User: How does a nanobody grip a surface where acidic side chains lie among exposed hydrophobic ones? It has to cover the greasy patches without stranding the charges away from water. My target is a DUF6894 family protein from Hyphomicrobiales.

Target: MPRYYIDSSDGSFSHIDSEGVELTGDEAARYLALDALPDMVREVLPDGDQREFEVCVRNEGGRVIYSASLTLTGAWRGENDSGEERPSEQ

Starting nanobody: QVQLVETGGGLVQPGGSLKLSCAASGSDSVPVLMGWYRQAPGKQRELVATMTKGGNAFSEDSVKGRFTISRDNAKNTVYLQMNSLKPEDTAVYYCNALLYGRGFQSYWGQGTQVTVSS

In silico complex, binder last:
Amino acid sequence: MPRYYIDSSDGSFSHIDSEGVELTGDEAARYLALDALPDMVREVLPDGDQREFEVCVRNEGGRVIYSASLTLTGAWRGENDSGEERPSEQ
Amino acid sequence: QVQLVETGGGLVQPGGSLKLSCAASGSDSVPVLMGWYRQAPGKQRELVATMTKGGNAFSEDSVKGRFTISRDNAKNTVYLQMNSLKPEDTAVYYCNALLYGRGFQSYWGQGTQVTVSS
Repeated sequence: MPRYYIDSSDGSFSHIDSEGVELTGDEAARYLALDALPDMVREVLPDGDQREFEVCVRNEGGRVIYSASLTLTGAWRGENDSGEERPSEQ
Repeated sequence: QVQLVETGGGLVQPGGSLKLSCAASGSDSVPVLMGWYRQAPGKQRELVATMTKGGNAFSEDSVKGRFTISRDNAKNTVYLQMNSLKPEDTAVYYCNALLYGRGFQSYWGQGTQVTVSS
């Protein structure tokens, strides 16, 4: 059975998977990686307004065959604003 | 501590059926992957089937159409319905669960014997 390695990052902590897991093939590895993202989010959020979560699937040859990410971008809204915070809050 | 307990093994005749169950206890979260592996005497442990928390199931070719994996996430339990059993299915069947914390954490059950013989 092929072995897959799933690396992860929650924006502050990264984990390189050295053990791996035996799976039936690439699609099983893809679904496992995708299903890990909500768990990563639940472990970390809420924690500020900016966060990026990433998973990567590596095969036995060390090649990244799949990756996925989720991004949180939050901001207080002012009159016409999707950008910078008001200076008075610092 | 996380513990996995398999049940449902036994002796059956060729062509028979068994349903294995494995409950994960001691965890606050639902495993991202649960699966079944088997080890026949003198052989390496081999993957049988896996199911993700999202319900996506994958089986090795020799059991497709005969074995069906399912889960009850509310009970942290995985099942393996084994139909049309053959003598070559004789093995100890192990439950495995992957939980996500800081990376994946793998846990194994003690195994349950399945014997297919006349």

Reply: The site centres on a helical stretch, where target Y31, L32, A36 and M40 mix with D35, D39 and E43. Numbering runs sequentially along each chain and follows no antibody scheme. All structures and binding effects here come from computed models of the complex, not from measurement. Each step is compared with the best design so far, called the reference.

User: What does G54->L/Y100->L do to the starting nanobody?

Reply: In CDR2, the G54 backbone hydrogen-bonds to target D35. In CDR3, Y100 bonds to target S8 and lies against D39 and M40. Predicted affinity increases, and this becomes the reference. L54 now rests on target D35, while L100 keeps the D39 and M40 contacts. Better packing may outweigh the lost hydrogen bonds, though neither swap can be credited alone.

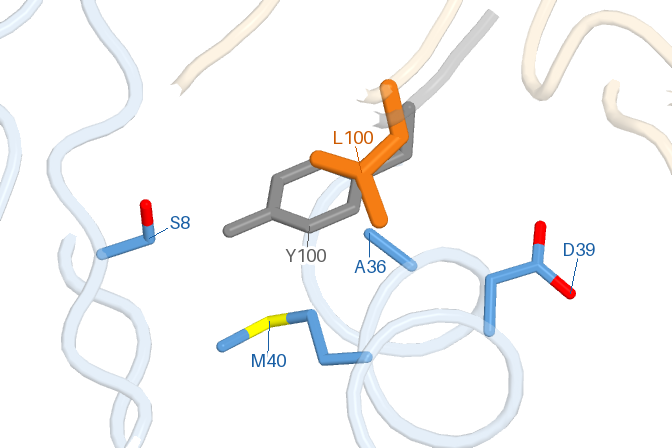
Y100->L beside target S8, A36, D39 and M40, with the old side chain gray, the new one orange and target residues blue. Here and below, any dashes link polar atoms that lie close in one sampled model; the text counts only contacts that most of the models share.

User: And S59->R/F104->Q?

Reply: S59 in CDR2 only grazes target T24, whereas F104 in CDR3 sits against target I6, L32 and A36. The modelled interaction gets much weaker, with no reliable binding arrangement. A polar amide probably suits that hydrophobic patch poorly, but the arginine may contribute.

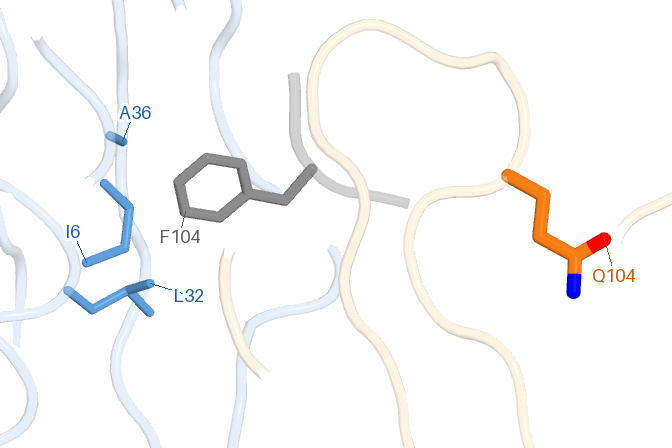
F104->Q overlaid on the earlier design's pose, near target I6, L32 and A36.

User: What about N56->H?

Reply: N56 in CDR2 leans on target Y31 and hydrogen-bonds to D35. Predicted affinity is about unchanged, so the reference stays. Histidine loses the bond but keeps the contact with target Y31, where its ring may compensate.

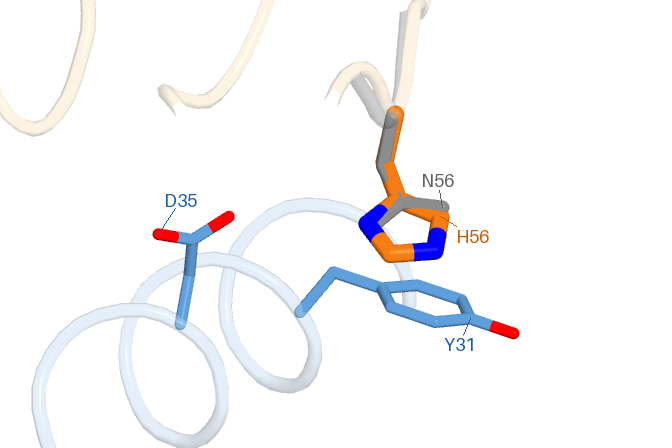
N56->H beside target Y31 and D35.

User: What happens with K53->S?

Reply: K53 in CDR2 forms a salt bridge with target D39. The swap is expected to enhance affinity and is carried forward. Serine hydrogen-bonds to that same aspartate, and binder S29 and L100 both reach target E43, although F104 leaves target L32. The shorter side chain may let the neighbouring loops settle more favorably.

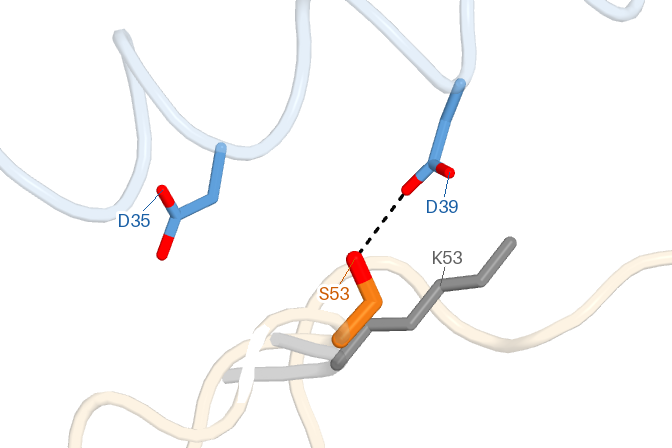
K53->S beside target D35 and D39.

User: How does L100->K/R102->F fare?

Reply: L100 touches target D39, M40 and E43, and its CDR3 neighbour R102 touches target F13. Predicted affinity decreases sharply, and no dependable pose emerges. Despite the nearby acids, lysine may be a poor substitute for leucine's packing, though losing the arginine could matter as much.

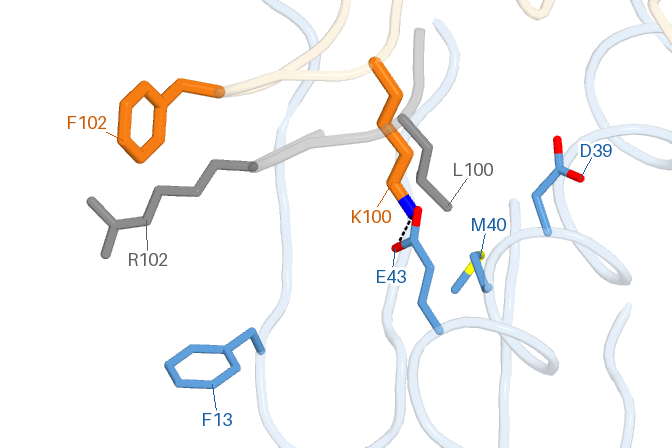
L100->K/R102->F with target F13, D39, M40 and E43.

User: And S29->I?

Reply: S29 in CDR1 hydrogen-bonds to target E43. The modelled interaction gets far weaker. Isoleucine cannot make that bond and finds no lasting partner. Binder V32 and S53 also lose target D39, and L100 loses target E43, suggesting that the serine helps position the loops.

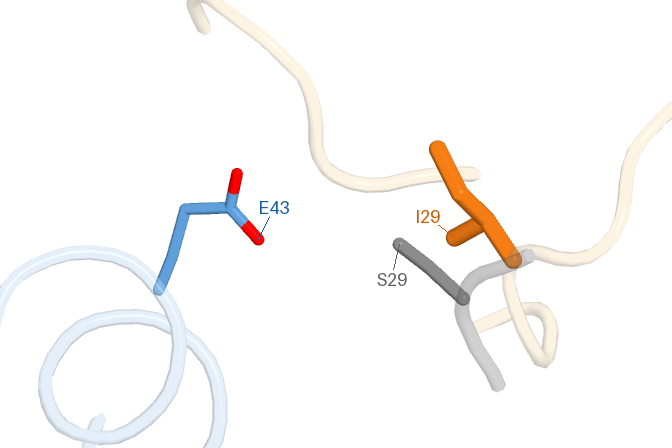
S29->I near target E43.

User: What comes of S53->K/N56->R?

Reply: S53 bonds to target D39, while N56 meets target Y31 and D35. This step is expected to reduce affinity greatly. Lysine regains its salt bridge and arginine lies against both of the asparagine's partners, but binder S29 and L100 lose target E43. Those were the contacts gained with S53, which points toward the lysine.

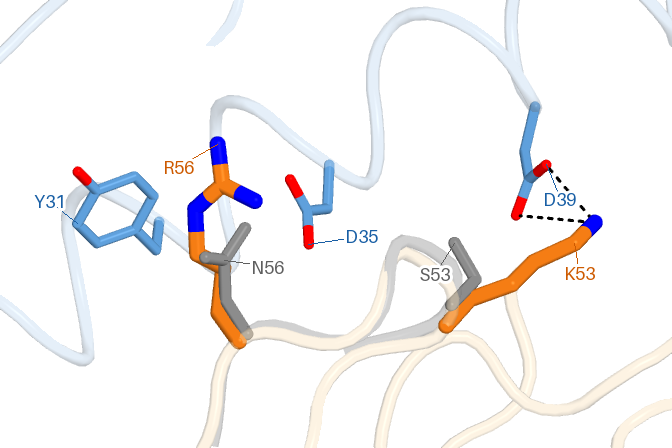
S53->K/N56->R with target Y31, D35 and D39.

User: And N56->R alone?

Reply: Starting from the same asparagine contacts with target Y31 and D35, predicted affinity holds roughly steady, and the reference keeps N56. Arginine forms a salt bridge to target D35 for no net gain, while framework E60 loses target M1. The previous loss therefore probably came from K53, alone or in combination.

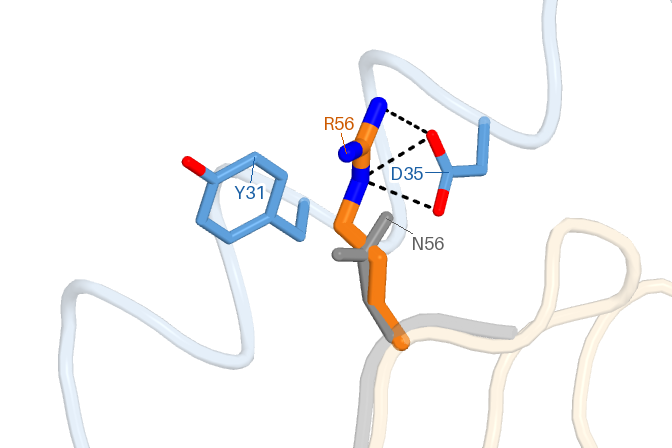
N56->R beside target Y31 and D35.

User: What does L33->K do?

Reply: Binder L33 in CDR1 rests against target L32. The modelled interaction becomes much weaker, and the nanobody cannot be placed with confidence. The likely cost is putting a charge into a contact between two leucines.

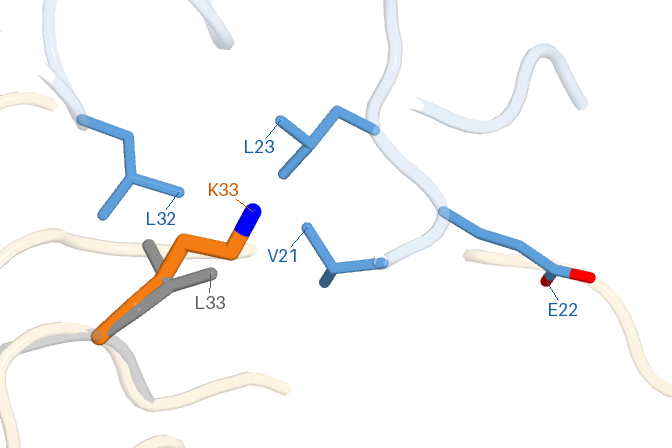
L33->K overlaid on the earlier design's pose, near target V21, E22, L23 and L32.

User: How about L33->F/F58->M?

Reply: L33 meets target L32, and F58 in CDR2 spreads across target T24, E27, A28 and Y31. Predicted affinity decreases steeply, leaving no trustworthy pose. Both replacements are hydrophobic, so shape probably matters at one position or both.

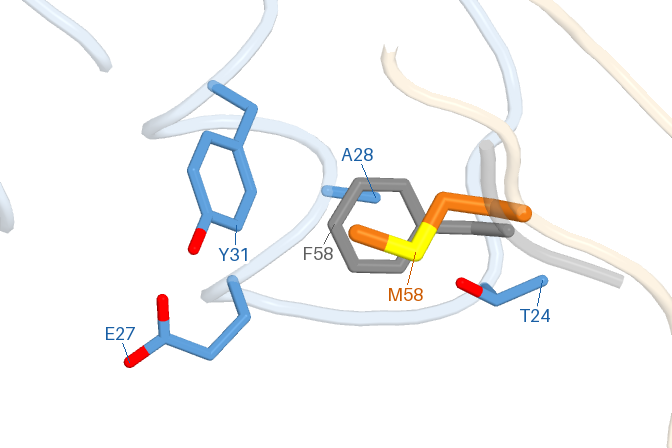
F58->M with target T24, E27, A28 and Y31.

User: And L54->I?

Reply: L54 lies against target D35. The swap is expected to reduce affinity substantially. Isoleucine touches the same residue, so the contacts do not explain the loss.

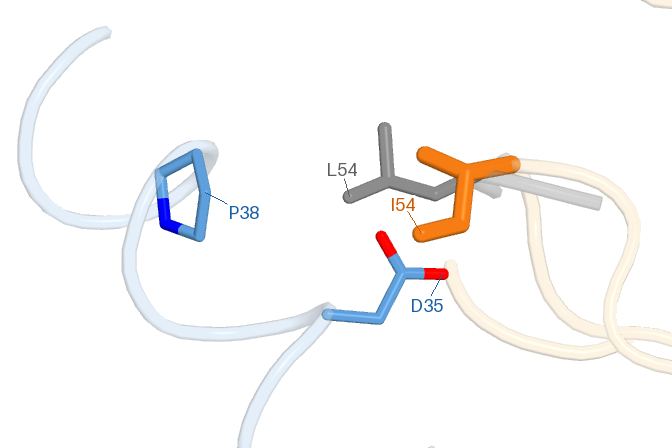
L54->I near target D35 and P38.

User: What about F58->Y?

Reply: F58 covers target T24, E27, A28 and Y31. The modelled interaction gets far weaker, with no convincing placement of the binder. Tyrosine adds only a hydroxyl, which may lack room or a hydrogen-bond partner there.

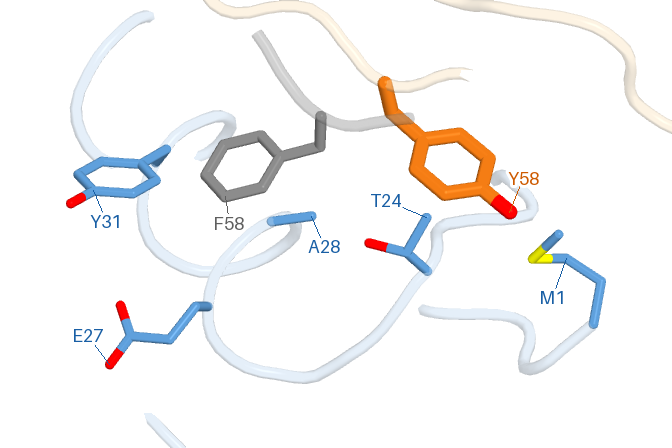
F58->Y among target M1, T24, E27, A28 and Y31.

User: What follows from S53->Q/L98->F?

Reply: S53 bonds to target D39, and L98 in CDR3 touches target L32 in this reference. There is a large decrease in predicted affinity. Glutamine merely brushes target D35 and D39, phenylalanine meets target V21, and binder S29 and N56 lose their hydrogen bonds to the target. Extra bulk at either position may displace the loops.

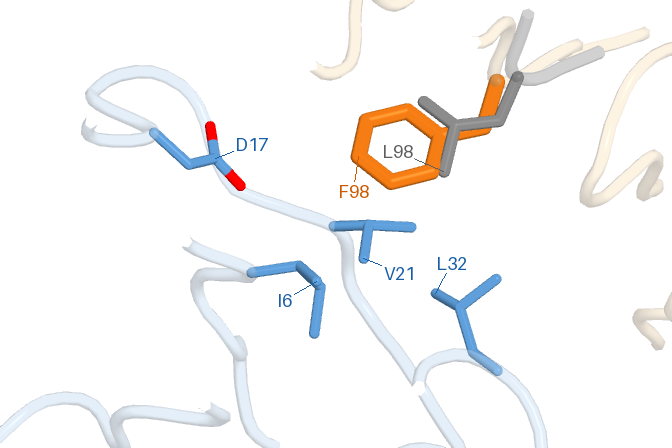
L98->F with target I6, D17, V21 and L32.

User: And N56->H/L100->W?

Reply: N56 contacts target Y31 and D35, and L100 contacts target D39, M40 and E43. The modelled interaction gets stronger, making this the reference. Tryptophan spans target S8, A36, D39 and M40 and hydrogen-bonds to E43, while histidine keeps both of the asparagine's interactions. Binder L98 and F104 gain packing, though S29 and S53 lose their bonds. Since histidine alone was neutral in an earlier reference, the broad indole ring is the likelier cause, but it is not tested alone.

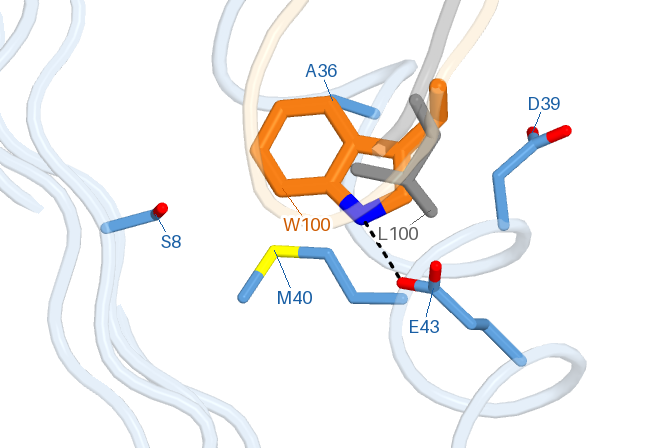
L100->W with target S8, A36, D39, M40 and E43.

User: What does G101->V change?

Reply: G101 in CDR3 scarcely reaches target E43. Expected affinity stays about level, so glycine remains. Valine finds no stable contact. Binder S29, S53 and W100 gain hydrogen bonds while L98 and W100 lose some packing, and these shifts may cancel.

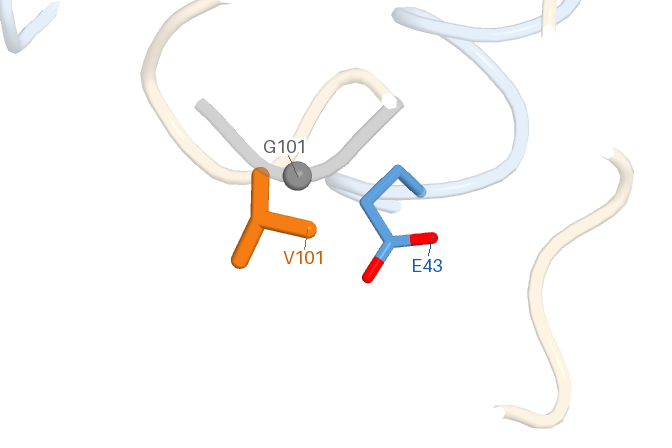
G101->V near target E43.

User: How does L33->F/T52->S fare?

Reply: L33 touches target L32, while T52 in CDR2 both presses on and hydrogen-bonds to target D35. Predicted affinity decreases greatly. Phenylalanine reaches target L23, Y31 and L32, but serine hardly meets D35, and binder V32 and L54 lose helix contacts. The ring may wedge the surfaces apart, or threonine's methyl may be needed to orient its hydroxyl.

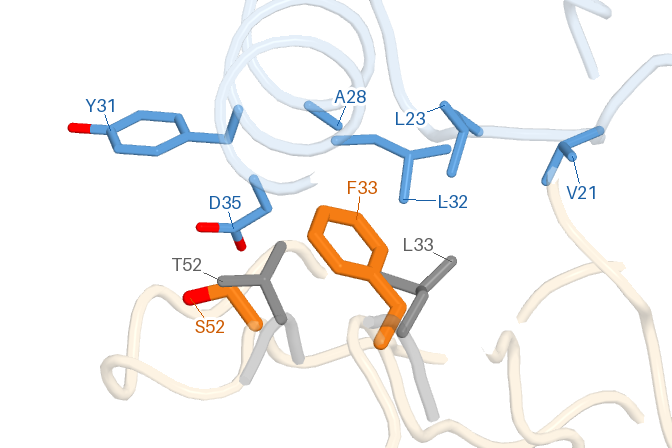
L33->F/T52->S with target L23, Y31, L32 and D35.

User: And H56->D/W100->M?

Reply: H56 meets target Y31 and D35, and W100 stretches from target S8 to E43. The pair is expected to reduce affinity sharply. Aspartate keeps target Y31 but loses the D35 bond, while methionine keeps target A36, D39 and M40 but loses S8 and E43. Repulsion between aspartates and the smaller footprint are both plausible causes.

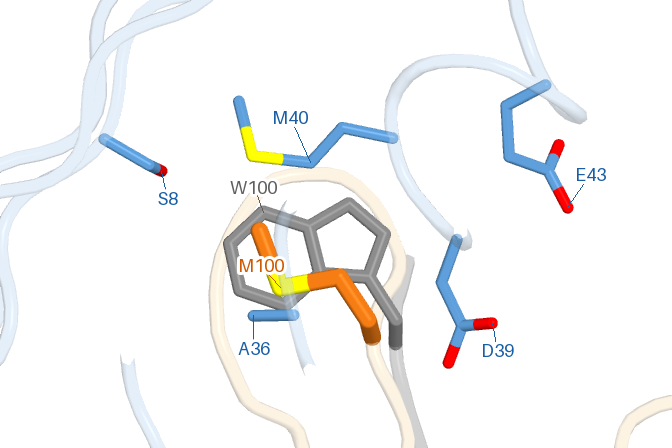
W100->M with target S8, A36, D39, M40 and E43.

User: What about L54->I/F104->Y?

Reply: L54 rests on target D35, and F104 on target I6, L32 and A36. The modelled interaction gets much weaker. Isoleucine loses steady contact, whereas tyrosine keeps the packing and adds hydrogen bonds to the backbone of target L32 and A36. L54->I was very costly alone and may explain the loss, leaving tyrosine's effect unknown.

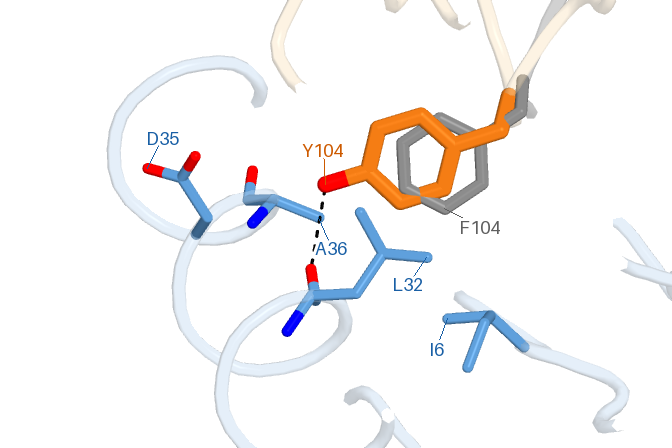
F104->Y with target I6, L32, D35 and A36.

User: Which design comes out best overall?

Reply: The one carrying K53->S/G54->L/N56->H/Y100->W, which has a confidently modelled interface and far higher predicted affinity than the start.

Final nanobody: QVQLVETGGGLVQPGGSLKLSCAASGSDSVPVLMGWYRQAPGKQRELVATMTSLGHAFSEDSVKGRFTISRDNAKNTVYLQMNSLKPEDTAVYYCNALLWGRGFQSYWGQGTQVTVSS

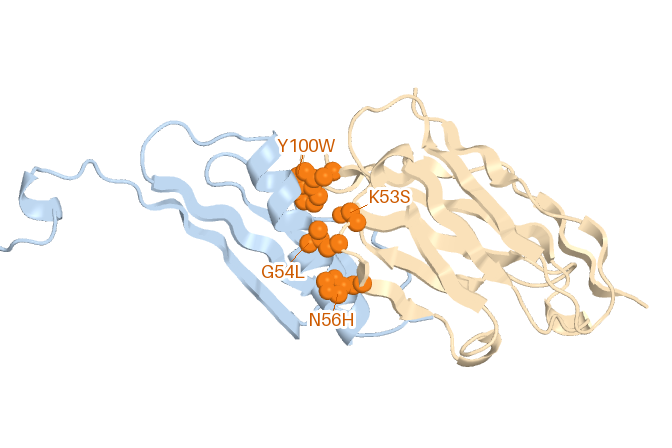
The whole final complex, with the target pale blue, the binder pale orange and side chains that differ from the start as orange spheres.

User: So what does this target want from a binder?

Reply: The predictions favor well-fitted hydrophobic packing, with hydrogen-bond donors facing the acids. Binder L33, F58 and F104 carry the packing around target L32, Y31 and I6, supported by framework L47 and a bond from Y37 to the backbone of target E22. At binder position 100, the best design has tryptophan, which covers target A36 and M40 while bonding to E43.

Along the acidic stretch, the models favor small serines at binder positions 29 and 53, although their bonds come and go, with T52 and L54 against target D35. Binder position 56 tolerates asparagine, histidine or arginine, and 101 tolerates valine.

Single swaps argue against isoleucine at binder 29 or 54, lysine at 33 or 53, and tyrosine at 58. Phenylalanine at 33, aspartate at 56 and glutamine at 104 are suspect, but appear only in paired swaps. Although the site is acidic, no step that adds lysine or arginine increases predicted affinity.